Side-chain changes in a minibinder against a lipoyl-binding domain-containing protein

Target sequence, from a betaproteobacterial lipoyl-binding domain-containing protein: MAHFVASPAAHAGEEESEGGKLTAAMPGKVNAVLAKAGETVSKDAPLMVMEAMKMKHAINAPGDGTSSEIFYGVGDQVQEGAPLLTFEAAAV

Starting sequence of the 85-residue binder: MKLRFKKSDNDMSASVPYDGTYVNLYVNLDEGTVYLIYNGDVEEYDISELDDAIDKFREFIEDLSDEDREEVEEFLREIKEKVNR

Backbone model:
């Protein structure tokens, strides 16, 4: 069992996968959803608040782009690797 | 960086640029909770403490232009009115 420090920057609470999905980096619960499907956001905009190991942290946009689909809502439990939302980076 | 405001039936949020990132005030009307979100950290308040959370949030908006600060204050008034009914 690995022991993780539970308050790293937003990058630790999310991982980018092939196809533009943001995934949960650790098991947790969705406490708030700030993203809206189809919304264009700037880098670092908060998209969700998650709770893991008694700590709450925000999932931030990894860059400029659009949140196109959101897979979970407030109160949902997610596992490591769960797709949280689809994020499409801004086109050139 | 731009101001962002969101309203729904269940929650409301404001995102404001601060110190190269965002500070966010989030209110969940169903749960009766308020989150002040800064730099990945979340401070939690009960909805009965909304004024205290707003006062803290205002510390982050002091650097905004007068026009932007006025927009934020109008949104904060909408939050209070919705909570008060």
């Amino acid at each position: 069992m690995a022991h993780f420090v539970a308050s790293p920057a937003a990058h630790a609470g999310e991982e980018e996968s092939e196809g533009g999905k943001l995934t949960a980096a650790m098991p947790g619960k969705v406490n708030a959803v700030l993203a809206k499907a189809g919304e264009t956001v700037s880098k670092d905009a908060p998209l969700m608040v998650m709770e893991a190991m008694k700590m709450k942290h925000a999932i931030n946009a990894p860059g400029d782009g659009t949140s196109s689909e959101i897979f979970y809502g407030v109160g949902d439990q997610v596992q490591e690797g769960a797709p949280l939302l689809t994020f499409e980076a801004a086109a050139v | 960086m731009k101001l962002r405001f969101k309203k729904s039936d269940n929650d409301m949020s404001a995102s404001v640029p601060y110190d190269g990132t965002y500070v966010n005030l989030y209110v969940n009307l169903d749960e009766g909770t308020v989150y002040l979100i800064y730099n990945g950290d979340v401070e939690e308040y009960d909805i009965s403490e909304l004024d205290d959370a707003i006062d803290k949030f205002r510390e982050f908006i002091e650097d905004l232009s007068d026009e932007d600060r006025e927009e934020v204050e109008e949104f904060l008034r909408e939050i209070k009115e919705k909570v008060n009914r």

The site is a face of target strands with their adjoining loops. At its centre, binder Y26, Y35, I37 and V42 cover a largely nonpolar patch around target A32 and V49, while binder Y22 and N24 lie against target P46. At the edges, binder K6 and E44 form salt bridges with target E39 and K56, respectively, and binder G40 shares a backbone hydrogen bond with target A58.

All structures are models, and their binding effects are predicted rather than measured. Each design applies its changes to the template, the best binder so far.

Carrying Y26->E + I37->V, the modelled complex appears less stable than the starting template. Binder Y26 originally rests on target A32, and binder I37 on target V49. The design has no reliable pose, so its contacts are unknown. Adding charge and trimming hydrocarbon may both suit this nonpolar patch poorly.

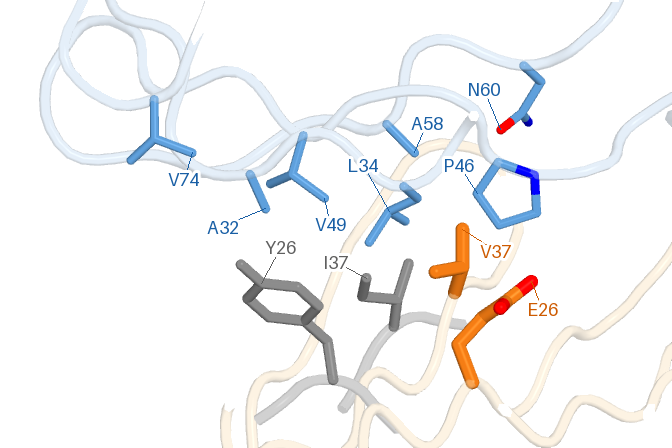
Y26->E and I37->V, with old side chains gray and new ones orange, near target A32, L34 and V49 in blue. Here and below, any dashes link polar atoms that lie close in one sampled model; only those that persist from model to model count as bonds in the text.

Scoring R4->Y + N24->Q suggests far poorer binding. In the template, binder R4 only grazes target E39 and V41, and binder N24 sits against target P46. The changes remove a positive charge near an acid and lengthen a packed amide, but without a dependable pose the cause stays open.

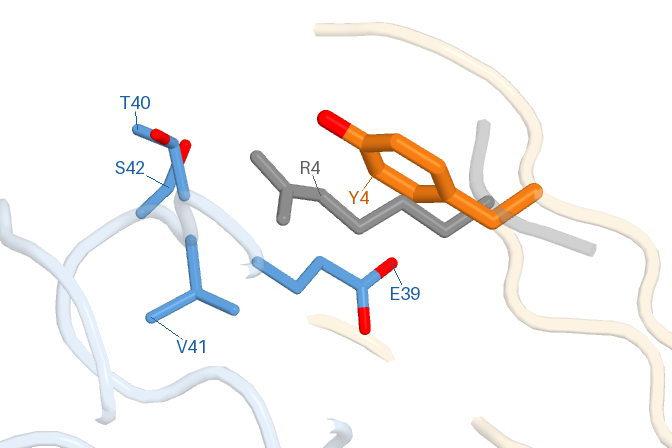
R4->Y beside target E39, T40, V41 and S42.

For Y35->W + V42->Q, the prediction is greatly weakened binding. Binder Y35 hydrogen-bonds to target N31 and touches target A32 and K56, while binder V42 fits against target V49, K56 and H57. The design cannot be placed with confidence. A larger ring may crowd the site, and glutamine may be too polar to replace valine.

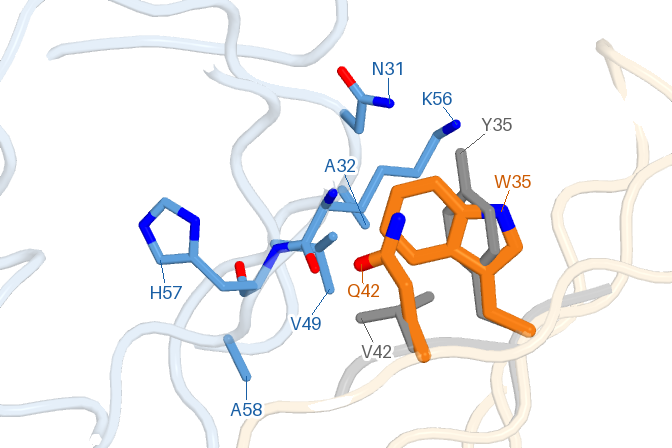
Y35->W and V42->Q laid onto the template's pose, with target N31, A32, V49 and K56.

With G40->T + V42->W, predicted binding suffers severely, and no trustworthy pose emerges. Branched threonine could strain the binder loop that bonds to target A58, and tryptophan could overfill the space valine occupies beside target V49. Neither change is tested alone.

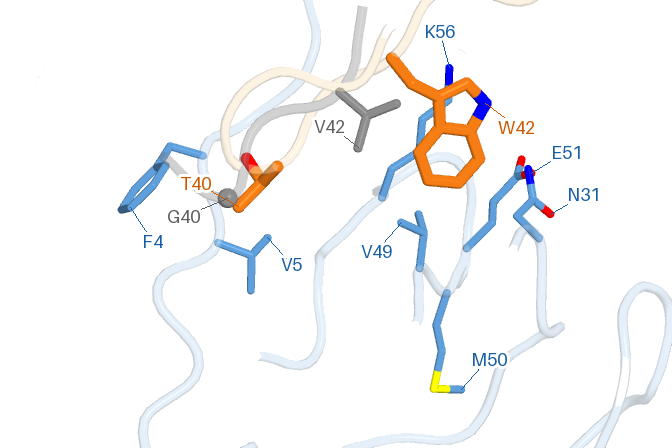
G40->T and V42->W with target N31, V49, E51 and K56.

Should the binder carry R4->K + K6->A, its affinity is expected to hold about steady, so the template stays. Alanine gives up the salt bridge from binder K6 to target E39, along with packing and a hydrogen bond at target L34. Binder K4 now pairs with target E39 and bonds to the backbone of target T40, which may compensate.

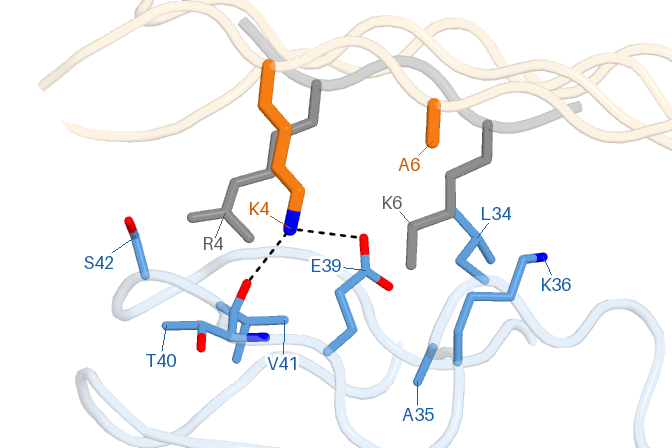
R4->K and K6->A near target L34, E39 and T40.

Carrying G40->Q + V42->Q, the modelled complex appears far less stable than the template. No clear pose shows whether the backbone bond to target A58 or the packing around target V49 survives. Glutamine at binder position 42 again accompanies a large loss, hinting that a nonpolar side chain belongs there.

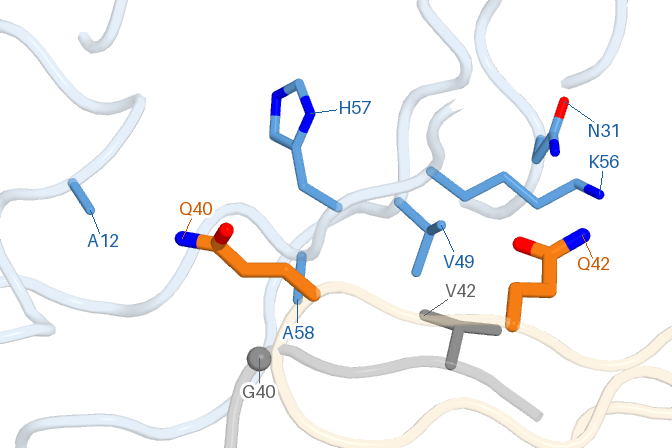
G40->Q and V42->Q with target V49, K56, H57 and A58.

Scoring Y35->I + E44->A suggests essentially unchanged binding, and neither change is kept. Binder I35 still touches target A32 but lacks tyrosine's hydrogen bond to target N31. Binder A44 rests against target K56 without the former salt bridge. Both polar contacts seem dispensable, although new ones elsewhere, including a salt bridge from binder D11 to target K36, may offset their loss.

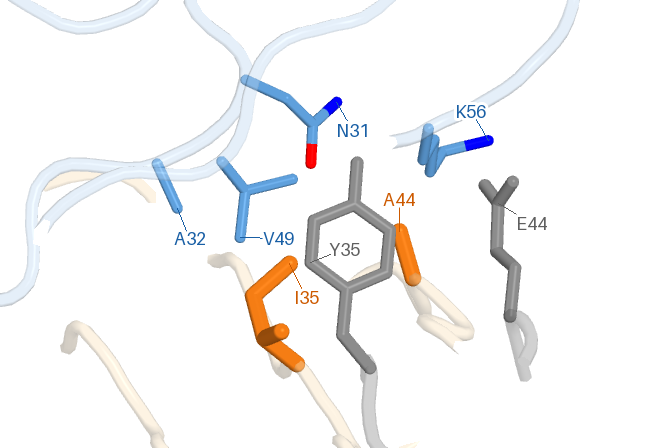
Y35->I and E44->A with target N31, A32, V49 and K56.

For K6->W + Y26->I + V42->Q, the prediction is much weaker binding. The replaced residues meet target L34 and E39, target A32, and the surface around target V49, respectively. The new pose is too uncertain to interpret, though the lost charge and the recurring glutamine are plausible causes.

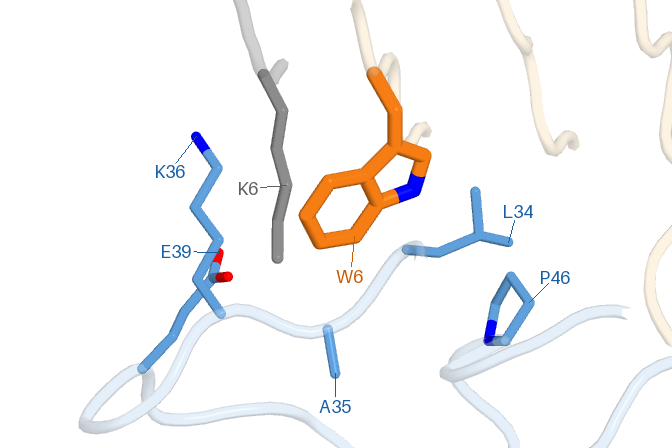
K6->W near target L34, K36 and E39.

With R4->E + V42->I, predicted binding is largely unaffected, and the template stands. Binder I42 retains valine's contacts with target V49, K56 and H57, consistent with a preference for branched aliphatic side chains. Binder E4 puts a like charge near target E39, which arginine only brushes, and binder I37 leaves target V49, with no evident net cost.

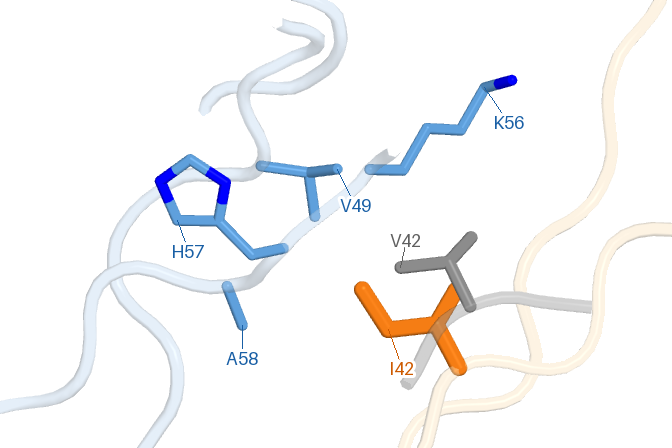
V42->I against target V49, K56, H57 and A58.

Should the binder carry K6->W + N28->Y, its affinity is expected to fall sharply. Tryptophan cannot reproduce lysine's salt bridge to target E39, and tyrosine adds bulk where binder N28 skims target V74. No reliable pose results. Since an earlier design tolerates alanine at binder position 6, size may matter more here than lost charge.

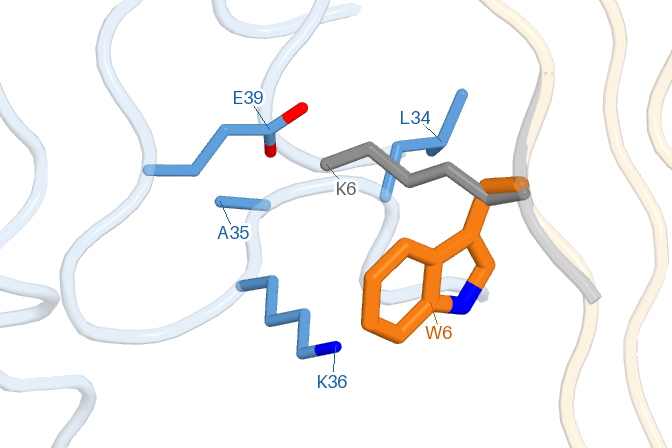
K6->W laid onto the template's pose, beside target L34, K36 and E39.

Carrying K6->R + G40->R, the modelled complex appears more stable, and this design becomes the template. Binder R6 keeps the bonds to target E39 and the L34 backbone, despite nearing positively charged target K36. Binder R40 preserves the backbone bond to target A58, so glycine is not required. The gain may arise elsewhere, as binder D11 pairs with target K36, binder N39 bonds to target N60 and binder V42 reaches target A58, although some other packing is lost.

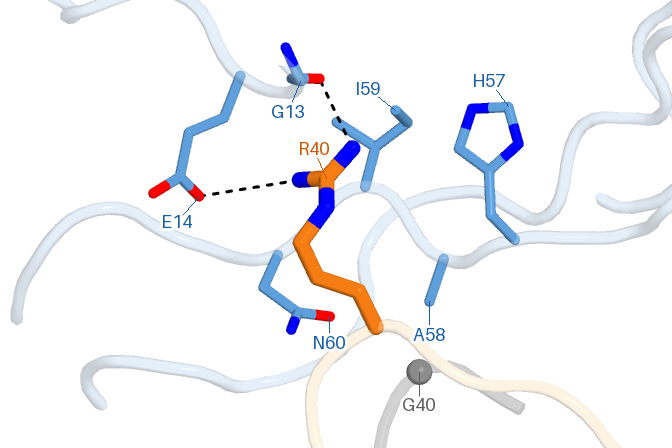
G40->R with target E14, H57, A58 and N60.

Scoring S8->E + Y22->F suggests about the same binding, leaving the template in place. Binder E8 forms a salt bridge to target K36 where serine has no lasting contact, but binder D11 loses its own, so the exchange may cancel out. Binder F22 settles against target S42 and A45, on a loop that the template's tyrosine only brushes.

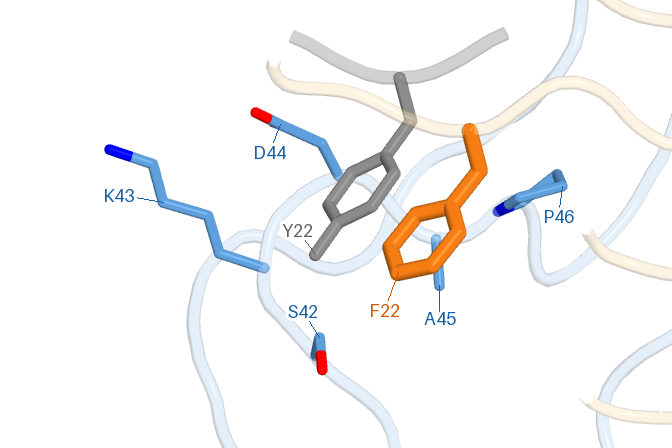
Y22->F beside target S42, D44 and A45.

For I37->Y + N39->H + R40->T, the prediction is greatly weakened binding. In the template, binder I37 touches target P46, while the backbones of binder N39 and R40 bond to target N60 and A58. The design finds no convincing pose. An oversized ring or a distorted loop could be responsible, and threonine at binder position 40 again accompanies a large loss.

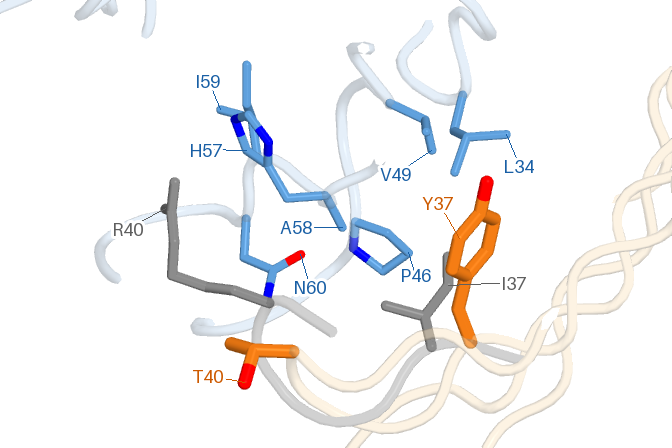
I37->Y and R40->T with target P46, V49, A58 and N60.

With S15->E + N39->G, predicted binding improves, and both changes enter the template. Binder G39 keeps the backbone hydrogen bond to target N60, and binder E15 just reaches target A45 and P46, where serine makes no steady contact. These contacts explain little. Glycine may relax the loop, or the gain may reflect binder R4 pairing with target E39 and binder R6 settling against target L34.

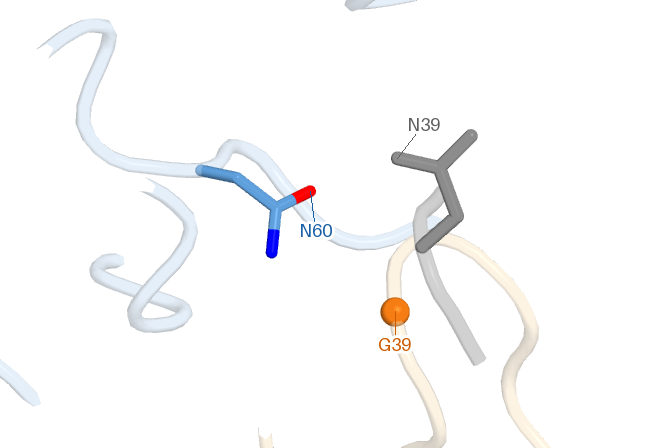
N39->G beside target N60.

Should the binder carry S8->E + S13->L + Y22->F, its affinity is expected to rise, making this the next template. In place of disengaged serines, binder E8 forms a salt bridge with target K36 and binder L13 grazes target L34. Binder F22 loses tyrosine's hydrogen bond to target S42 but lies against target S42 and D44. This time binder D11 keeps its salt bridge. That, the leucine or the altered template could explain the contrast with the earlier neutral pair.

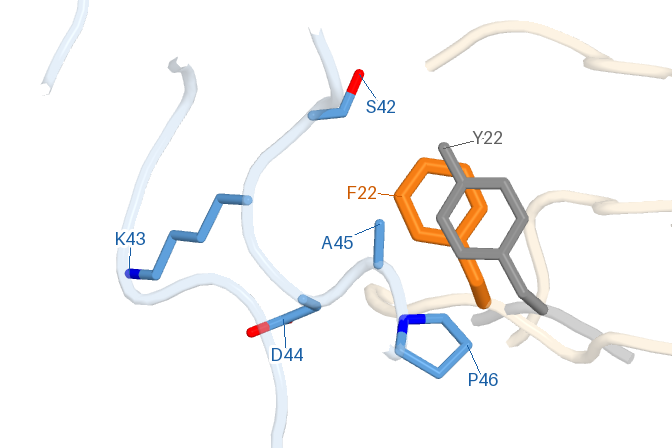
Y22->F with target S42, K43 and D44.

Carrying D11->E + T21->N + Y26->E, the modelled complex appears less stable than the template. Binder E11 maintains the salt bridge to target K36, and binder position 21 stays in marginal contact with target D44. The clearest difference is at binder position 26, where glutamate hardly reaches target A32 and L34. Losing the ring that covers them probably accounts for the decline.

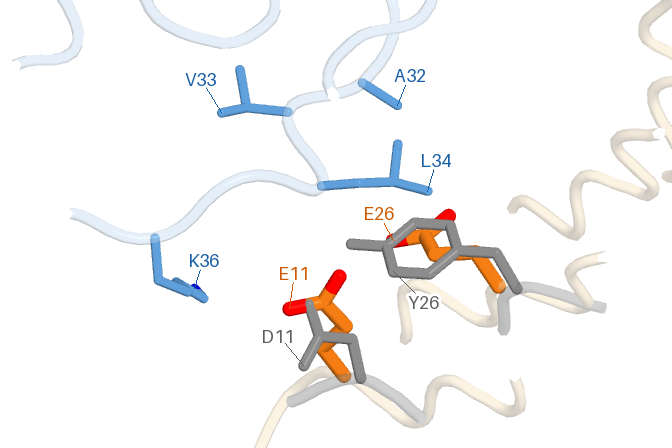
Y26->E and D11->E with target A32, L34 and K36.

Scoring M1->S + Y35->F suggests better binding, and the template takes both changes. Binder position 1 has no stable target contact before or after. Binder F35 keeps tyrosine's packing against target A32 and V49 and adds target N31, while binder R40 gains a hydrogen bond to the backbone of target A12. Removing the hydroxyl may let the ring sit better, though its effect is not isolated.

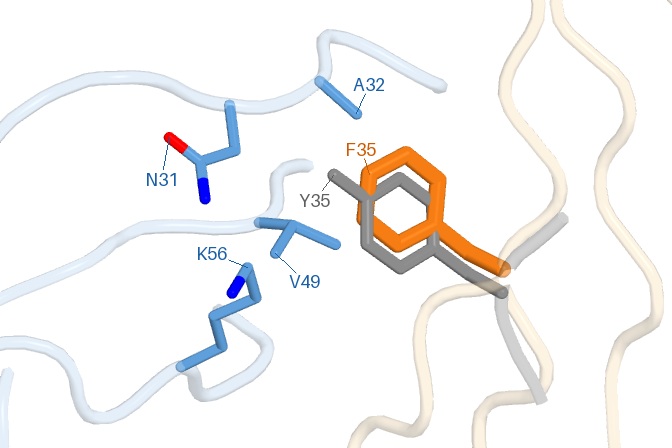
Y35->F with target N31, A32, V49 and K56.

For E15->R + Y26->E, the prediction is much weaker binding, and the template is retained. The pose shifts, with formerly peripheral binder position 15 now pairing with target E39. Binder E26 touches target A32 but loses tyrosine's contact with target L34 and hydrogen bond to the target V33 backbone. Binder R6 moves its hydrogen bond from target L34 to V33. The new contacts apparently fail to make up for the lost ring and altered fit.

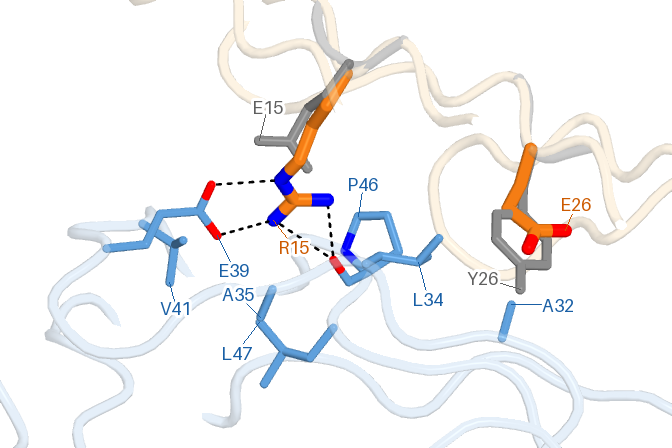
E15->R and Y26->E, with the old binder laid onto the new pose, near target A32, L34, E39 and P46.

The best design overall carries M1->S + K6->R + S8->E + S13->L + S15->E + Y22->F + Y35->F + N39->G + G40->R. It is predicted to bind far better than the starting binder, and its interface is modelled with confidence.

Final binder sequence: SKLRFRKEDNDMLAEVPYDGTFVNLYVNLDEGTVFLIYGRDVEEYDISELDDAIDKFREFIEDLSDEDREEVEEFLREIKEKVNR

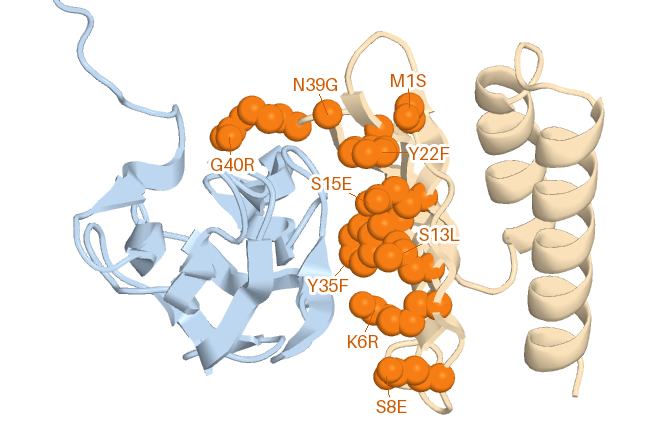
The whole final complex, with the target pale blue, the binder pale orange and side chains that differ from the start as orange spheres.

The predictions favor a nonpolar centre over target A32, L34, P46 and V49. The binder supplies it with rings at Y26 and F35 and branched aliphatic side chains at I37 and V42, flanked by F22 and N24. Isoleucine also appears tolerated at binder positions 35 and 42. Around this centre, the models favor complementary charges: binder R4 and R6 facing target E39, binder E8 and D11 facing target K36, and binder R40 facing target E14. The salt bridge from binder E44 to target K56 seems less important. The binder loop at G39 and R40 is best left able to hydrogen-bond through its backbone to target N60 and A58.

The predictions disfavor glutamate at binder position 26, glutamine or tryptophan at 42, tryptophan at 6 and threonine at 40, with thinner evidence against larger side chains at 35 and 37. Because every design combines changes, these preferences remain inferences.